Minibinder design against a PIN domain protein from Verrucomicrobiota

Target sequence: MVYLDTNFLIDALVPGSSQEAQVLQWLTSGESLHVSTLVWGEFLCGPLSSAAEVLARSLFPMAEPLTRTDAEMAARLFNATGRRSKSFADCCIAAVAIRESAQLATSNRSDFLPMTGHGLSLA

Starting binder sequence: SEARKYLREFKRELKRLAKKNKGDDQIEQFVLMYFMRLVKHDLSDDELFEFLAQFIEIMKELFRDSGISPEFLDSVAEPVRRFALKIIKERQ

Modelled complex:
């Protein structure tokens, strides 16, 4: 399982991008692609072409919701990684991936690297 | 052509995924993402519809050999058609 953060999802839907190639490689190796509801919401906040929206909705008919347990894990990650300003959304994204025993694909590895000591796996 | 190279690669990889008994959702994600790669080739509307037909024929051949139902095949083809139609509309 591979969970995508918002910026990685955006880039993966650009034809010819390295993220497109990486996604195809994961799919051919037997991984499945997933998004949390936080990532899904953030993705929809950007301007989207009709084609990109149709493709994304077809790729992700379901998004993994944030549970109370995920919010508690996100708080533990936040407190353990320095209580960084504006990092709580990232902690929530990481918590969902940890619960799902999944790798997280991100274009912003430095934002998530501190969490790898607390159960996060980066793809 | 480069597009024919991608169609051969698509057939090879889809056959490999079907042999691995991958879930229908994983196969659908692969088909959608691979079709997006073909779109980057700046195809005319007629060329895009021609590639859609070839794409669908490859899927039918490989899914028939692997025992996948025609209903699943149609469920994968519809999102691809819808995506292609949106691209054509956005060009206008």
């Amino acid at each position: 399982m591979v969970y995508l953060d918002t910026n990685f999802l955006i880039d993966a839907l650009v034809p010819g991008s390295s993220q497109e190639a990486q996604v195809l490689q994961w799919l051919t190796s037997g991984e499945s692609l997933h998004v949390s509801t936080l990532v899904w919401g953030e993705f929809l906040c950007g301007p989207l072409s009709s084609a990109a929206e149709v493709l994304a909705r077809s790729l992700f008919p379901m998004a993994e919701p944030l549970t109370r347990t995920d919010a508690e894990m996100a708080a533990r990650l936040f407190n353990a990684t320095g209580r960084r300003s504006k990092s709580f959304a990232d902690c929530c994204i990481a918590a969902v991936a940890i619960r799902e025993s999944a790798q997280l694909a991100t274009s912003n590895r430095s934002d998530f690297l501190p969490m790898t000591g607390h159960g996060l796996s980066l793809a | 052509s480069e597009a024919r190279k991608y169609l051969r690669e698509f057939k090879r990889e889809l056959k490999r995924l079907a042999k691995k008994n991958k879930g229908d959702d994983q196969i659908e994600q692969f088909v959608l993402m691979y079709f997006m790669r073909l779109v980057k080739h700046d195809l005319s509307d007629d060329e895009l519809f021609e590639f859609l037909a070839q794409f669908i024929e490859i899927m039918k051949e490989l899914f028939r050999d692997s025992g996948i139902s025609p209903e699943f095949l149609d469920s994968v083809a519809e999102p691809v058609r819808r995506f292609a139609l949106k691209i054509i509309k956005e060009r206008q």

The target was a predicted nucleic acid-binding protein from Verrucomicrobiota containing a PIN domain, and the sequence may be just one domain of it. The site was a largely hydrophobic surface formed by target L13, V23, L24, L27, L55 and L59, bordered by loops around P15, G30 to H34 and S49. The 92-residue binder laid helix 2 across this surface, with helix 1 beside target T28 and helix 4 along target S50 to S58.

All structures and effects described here are model predictions, with no experimental testing behind them. Each variant was made from the reference, meaning the best design up to that point, and compared with it. Mutations always refer to the binder.

The first variant combined R16Q and L17E in helix 1. R16 had hydrogen bonded to the backbone of target T28, and L17 had rested against the same residue. Computed binding went down sharply, and the starting design remained the reference. The model could not place this binder reliably, so its contacts were unknown. Shortening the arginine and putting a charge in place of the leucine may both have been costly.

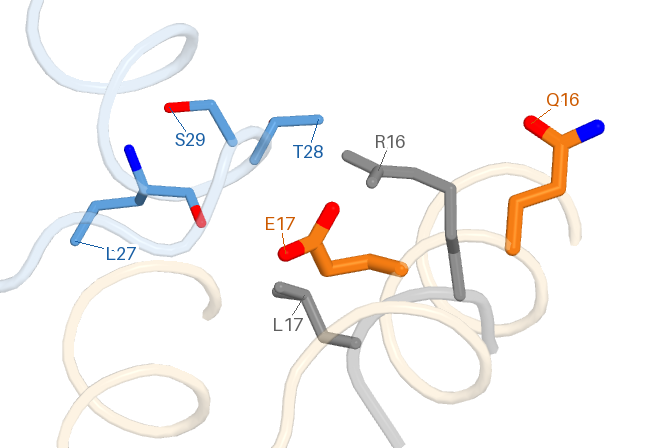
R16Q and L17E near target L27, T28 and S29, with old side chains in gray, new ones in orange and target residues in blue. Only one of the repeated predictions is pictured each time, with dashes for its possible hydrogen bonds; the text counts only contacts that most of the models share.

R37Y in helix 2 was paired with I87Y in helix 4. R37 had lain against target L24, while I87 only grazed target A51. Computed binding dropped, and the pair was discarded. Again no dependable complex emerged. The rings may have been too bulky for these positions, but there were no contacts to check that against.

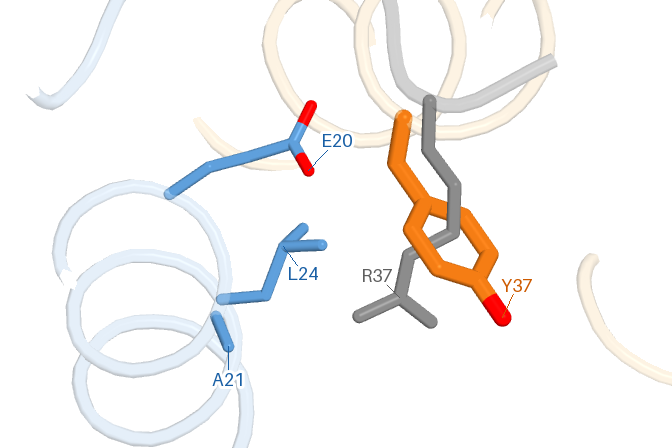
R37Y beside target E20, A21 and L24.

E13D shortened a helix 1 residue that touched target T28, and I87M changed the side chain at the edge of target A51. Computed binding stayed about level, so neither was kept. D13 still reached T28, M87 settled against A51, and binder R37 picked up target E20. Both mutations preserved the general chemistry of their positions, which probably explains the tolerance.

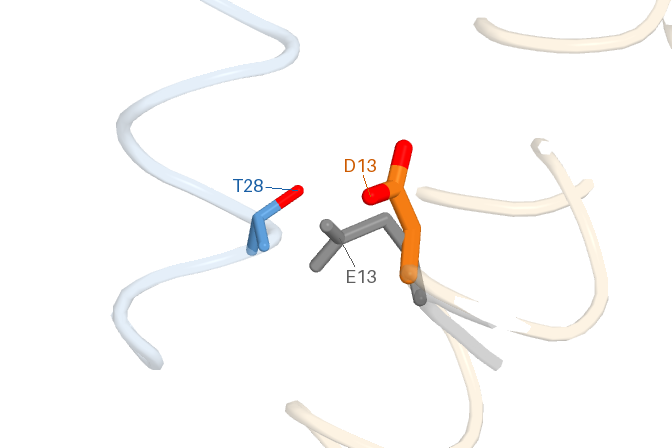
E13D beside target T28.

Q26N and L32V both fell in helix 2. Q26 had hydrogen bonded to the backbone of target G30 and touched S32, and L32 had sat against target L55, S58 and L59. There was little change in computed binding, and the reference stood. N26 bonded to the backbone of target L27 and E31 instead, while V32 kept the leucine's partners. One set of loop contacts seemed to have been traded for an equivalent set.

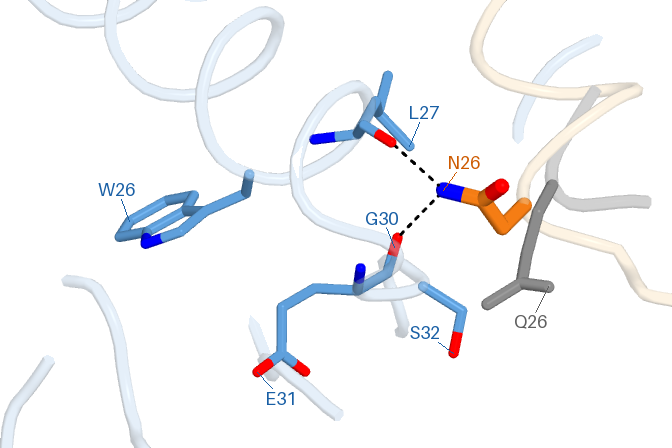
Q26N among target W26, L27, G30, E31 and S32.

Q26T revisited the glutamine facing target G30 and S32, together with K40G, which removed a loop lysine lying against target P15. Computed binding went up by a large margin, and this variant became the reference. T26 gave up the backbone hydrogen bond and nestled against target L27 and S32, while G40 hardly met P15. In helix 1, R16 hydrogen bonded to target T28 and K20 reached target S29. Smaller residues at both ends of helix 2 may have let it seat better, though the credit could not be divided.

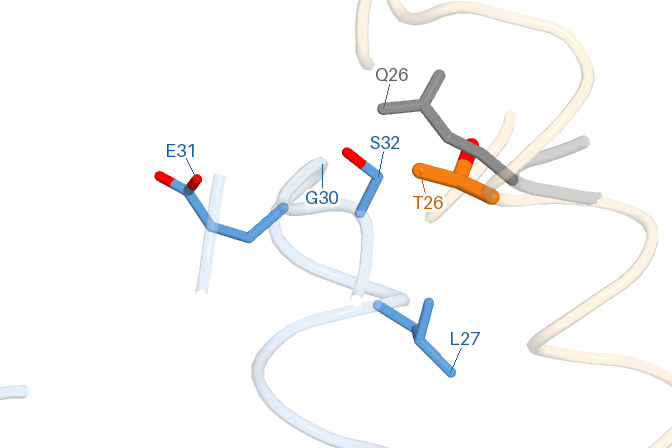
Q26T with target L27, G30, E31 and S32.

The next variant carried M36I and E90K. M36 in helix 2 had reached target L13, P15, E20 and L55, and E90 in helix 4 had hydrogen bonded to the backbone of target A51. The result was a steep fall in computed binding, and both were dropped. I36 lost E20, and K90 made no lasting contact. Isoleucine lacks methionine's reach, and lysine cannot accept a hydrogen bond from a backbone NH as a carboxylate can, so either could have been responsible.

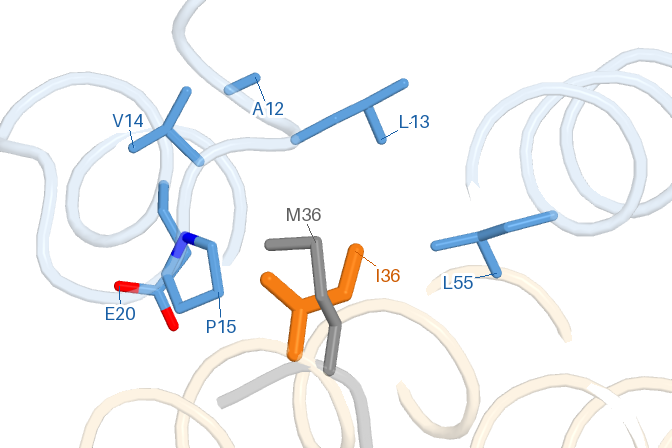
M36I with target A12, L13, V14, P15, E20 and L55.

D25R changed a helix 2 residue with no stable hold on the target, and R37K replaced the arginine against target L24. Computed binding rose, making this the new reference. R25 lay against target H34 and hydrogen bonded both to it and to the backbone of L33, while K37 kept the L24 contact. The long arginine had extended the interface, which was the likelier source of the gain, although it was not tested alone.

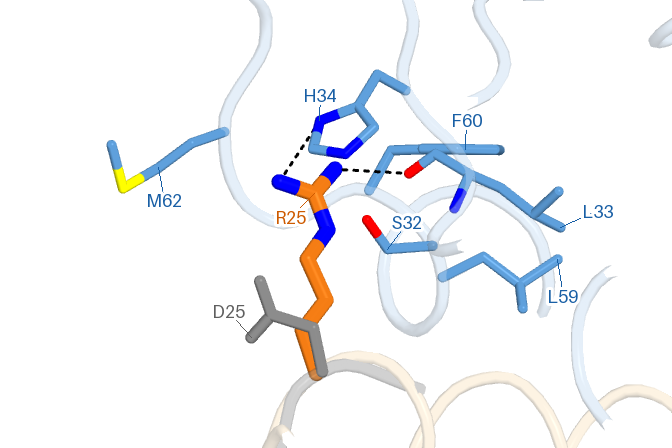
D25R near target S32, L33, H34, L59, F60 and M62.

M33Y was tried with I87Y. M33 had occupied the middle of the site, among target E20, V23, L24, L27 and L59, and I87 now rested on target A51. Computed binding went down, leaving the reference in place. Y33 retained those partners and added a hydrogen bond to the backbone of target A12, but Y87 only brushed A51, and binder M36 lost target P15. A rigid ring may have crowded the center. However, I87Y had also appeared in an earlier weaker variant, so M33Y could not be blamed alone.

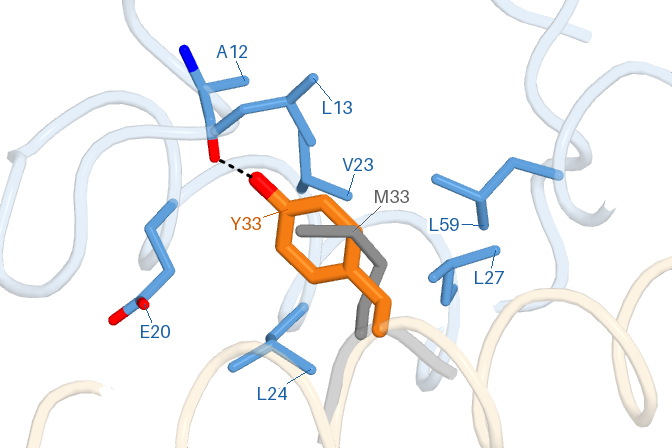
M33Y among target A12, L13, E20, V23, L24, L27 and L59.

K22R altered a loop residue that had no regular target partner in the reference, and P79A replaced a helix 4 proline that skimmed target S58. Computed binding hardly moved, and the pair was not adopted. R22 found no steady partner either, and A79 stayed at the fringe of S58. Both positions appeared too peripheral for these changes to matter.

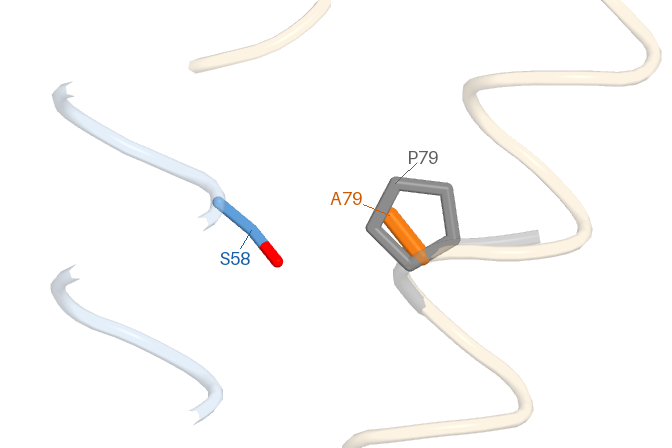
P79A beside target S58.

L17F and K86Y introduced aromatic rings into helices 1 and 4. L17 had been in light contact with target L27 and T28, while K86 hydrogen bonded to target S50 and lay along A51 and V54. A large loss of computed binding followed, and the variant was set aside. Both rings made contact with those same target residues, but the bond to S50 disappeared, as did the hydrogen bonds from binder R25 to target L33 and H34. Added bulk at the flanks may have shifted the whole binder.

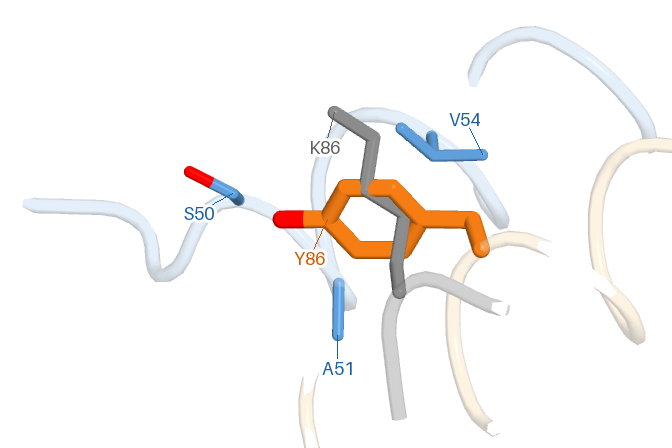
K86Y with target S50, A51 and V54.

Y34A and K86A trimmed two large side chains. Y34 in helix 2 had just reached target L24, and K86 had contacted target S50, A51 and V54. Computed binding was essentially unchanged, so the reference was retained. A34 remained marginal, A86 touched only A51, and helix 1 gained contacts with target T28. Neither large side chain seemed essential, nor did the lysine's hydrogen bond.

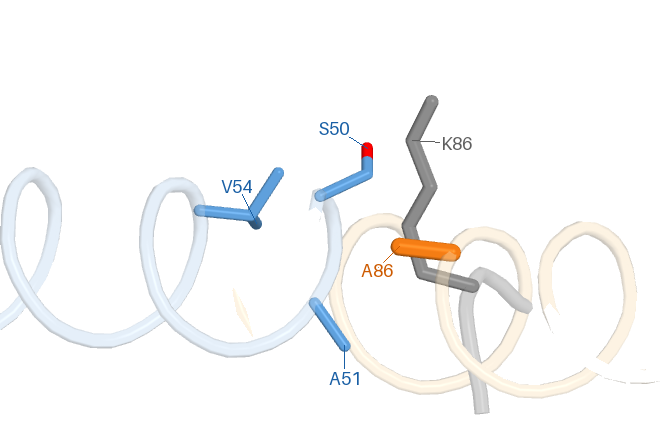
K86A with target S50, A51 and V54.

L32V returned, this time with F83V in helix 4. L32 had covered target L55, S58 and L59, and F83 had covered target A51 and L55. Computed binding fell heavily, and neither mutation was carried forward. V32 lost L55, while V83 touched V54 and L55 but no longer A51. Since L32V had been tolerated in an earlier background, the likely cause was the missing ring, or the combined thinning of hydrophobic packing around target L55.

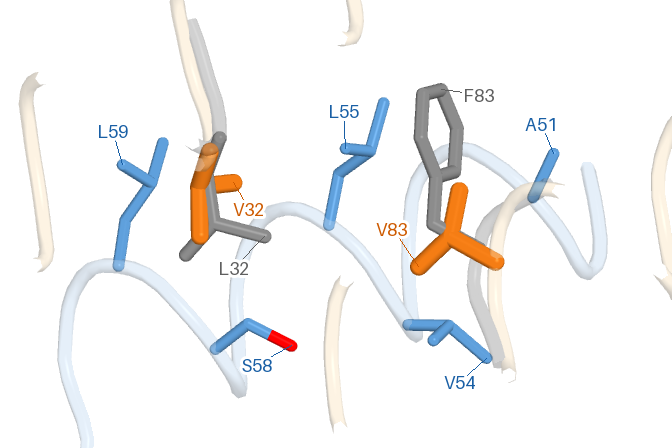
L32V and F83V with target A51, V54, L55, S58 and L59.

E13S changed a residue that was by now only brushing target T28, and L32T replaced the leucine on target L55, S58 and L59. This pair sent computed binding far down and was rejected. S13 stayed marginal, but T32 held only L59, and helix 4 lost contacts with target A51 and V54. Threonine is close to valine in size, so its polar hydroxyl in a hydrophobic patch was a plausible cause.

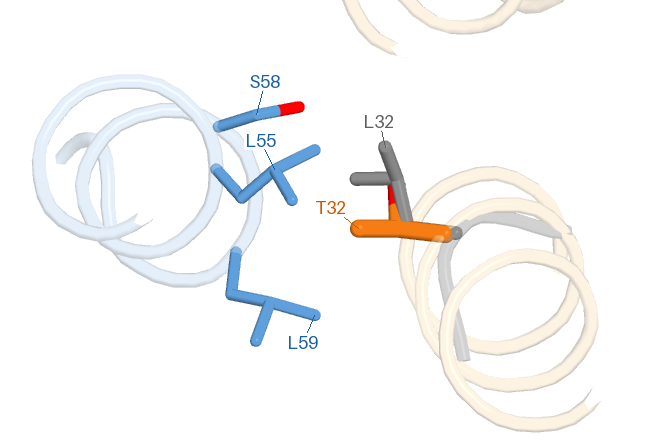
L32T facing target L55, S58 and L59.

L17I and I87V were conservative swaps, at residues that skimmed target L27 and T28 and rested on target A51, respectively. Computed binding held steady, and the reference did not change. I17 made fuller contact with L27 and T28, while V87 drew back from A51. Modest aliphatic side chains appeared largely interchangeable at these edges.

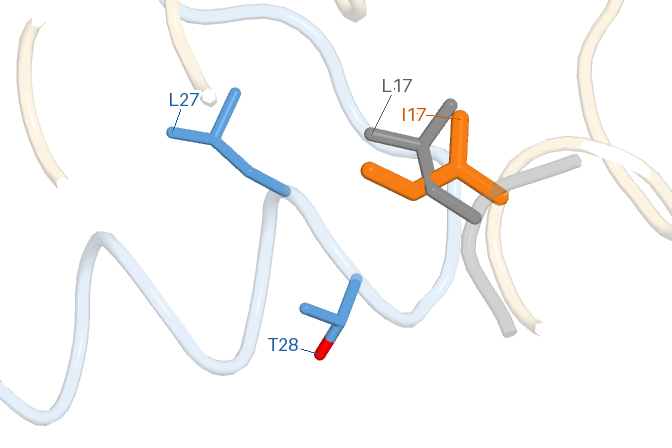
L17I beside target L27 and T28.

K86A was then combined with E90D. K86 had contacted target S50, A51 and V54, and E90 had hydrogen bonded to the backbone of A51. Computed binding went up, and the variant took over as the reference. A86 sat against A51 and V54, while D90 touched S50 and bonded to the backbone of both S50 and A51. The shorter carboxylate probably capped the start of that target helix more neatly. K86A had brought no gain alongside Y34A, which pointed to E90D or to the two working together.

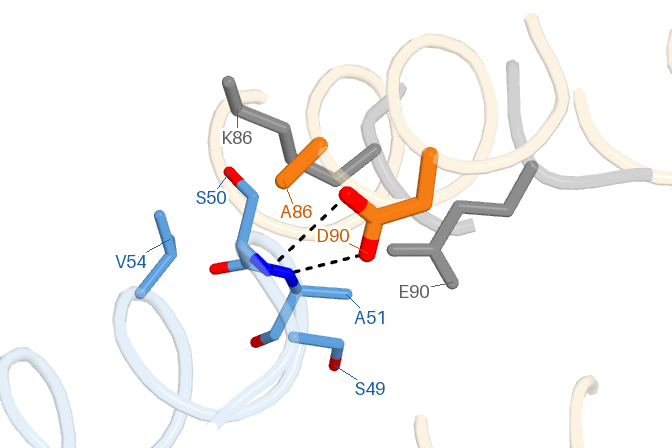
K86A and E90D with target S49, S50, A51 and V54.

K22R, at the loop position without a stable partner, was tried again with F83Y, at the ring lying on target A51 and L55. No clear difference in computed binding resulted, and neither was kept. R22 hydrogen bonded to the backbone of target S29 without evident benefit, and Y83 kept the same partners. Set against the valine variant, this suggested that position 83 benefited from a ring and could accommodate a hydroxyl.

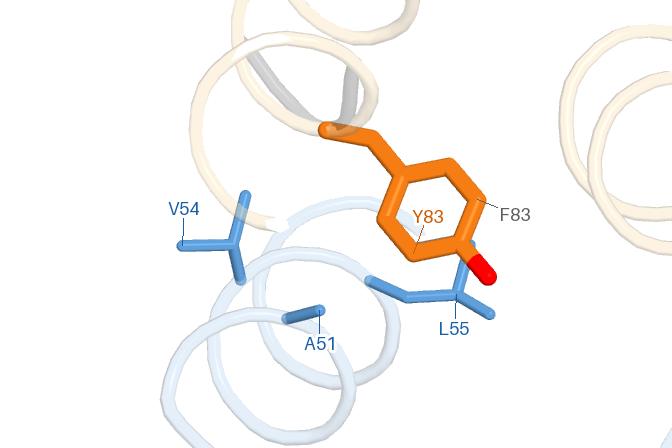
F83Y with target A51, V54 and L55.

F30Y and M36F enlarged two residues of helix 2. F30 had lain on target L24, L27 and T28, and M36 on target L13, P15, E20 and L55. Computed binding dropped a long way, and the reference was kept. Y30 held the same partners and F36 added target V14, but binder R25 lost its bond to the target L33 backbone, and E13 and K37 lost target T28 and E20. The larger side chains may have wedged the helix out of position.

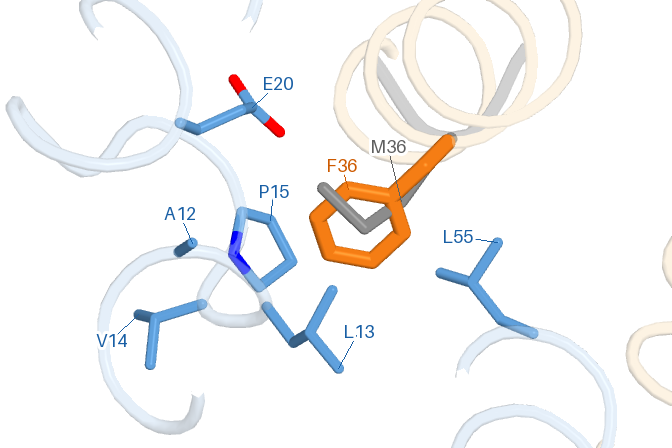
M36F with target A12, L13, V14, P15, E20 and L55.

The best design overall carried D25R, Q26T, R37K, K40G, K86A and E90D. Its computed binding was far above that of the start, and its interface was modelled with confidence.

Final binder sequence: SEARKYLREFKRELKRLAKKNKGDRTIEQFVLMYFMKLVGHDLSDDELFEFLAQFIEIMKELFRDSGISPEFLDSVAEPVRRFALAIIKDRQ

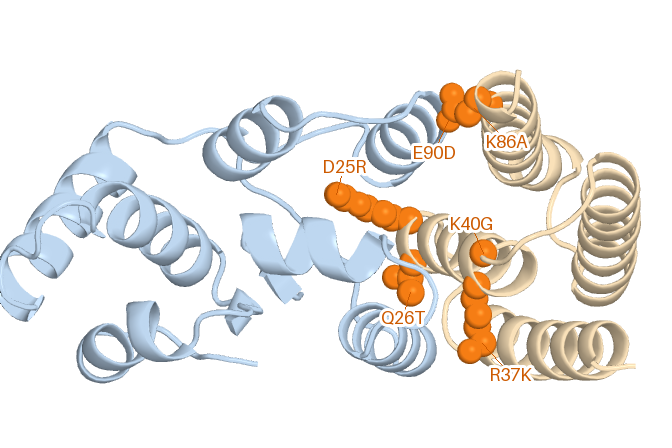
The whole final complex, with the target in pale blue, the binder in pale orange and side chains that differ from the start as orange spheres.

The predictions favored a binder whose helix 2 covered the target's leucine-rich surface with F30, L32, M33 and M36, joined by an aromatic residue at 83 over target L55. Flexible methionines appeared to suit 33 and 36, and 32 appeared to need a hydrophobic side chain. Around this core, the favored polar anchors were an arginine at 25 reaching target L33 and H34, and an aspartate at 90 facing the target S50 and A51 backbone. Q29 bonded to the target L33 and L59 backbone and was never varied. Compact residues at 26, 40 and 86 and a lysine at 37 completed the best design.

The predictions argued against charge at 17, a polar residue at 32, lysine at 90, shrinking 32 and 83 together, and new or larger rings at 17, 30, 33, 36, 37, 86 and 87. Because the mutations came in pairs, each warning is tentative. Extra contacts alone did not raise computed binding, and the predictions favored side chains that fit without disturbing the rest of the interface.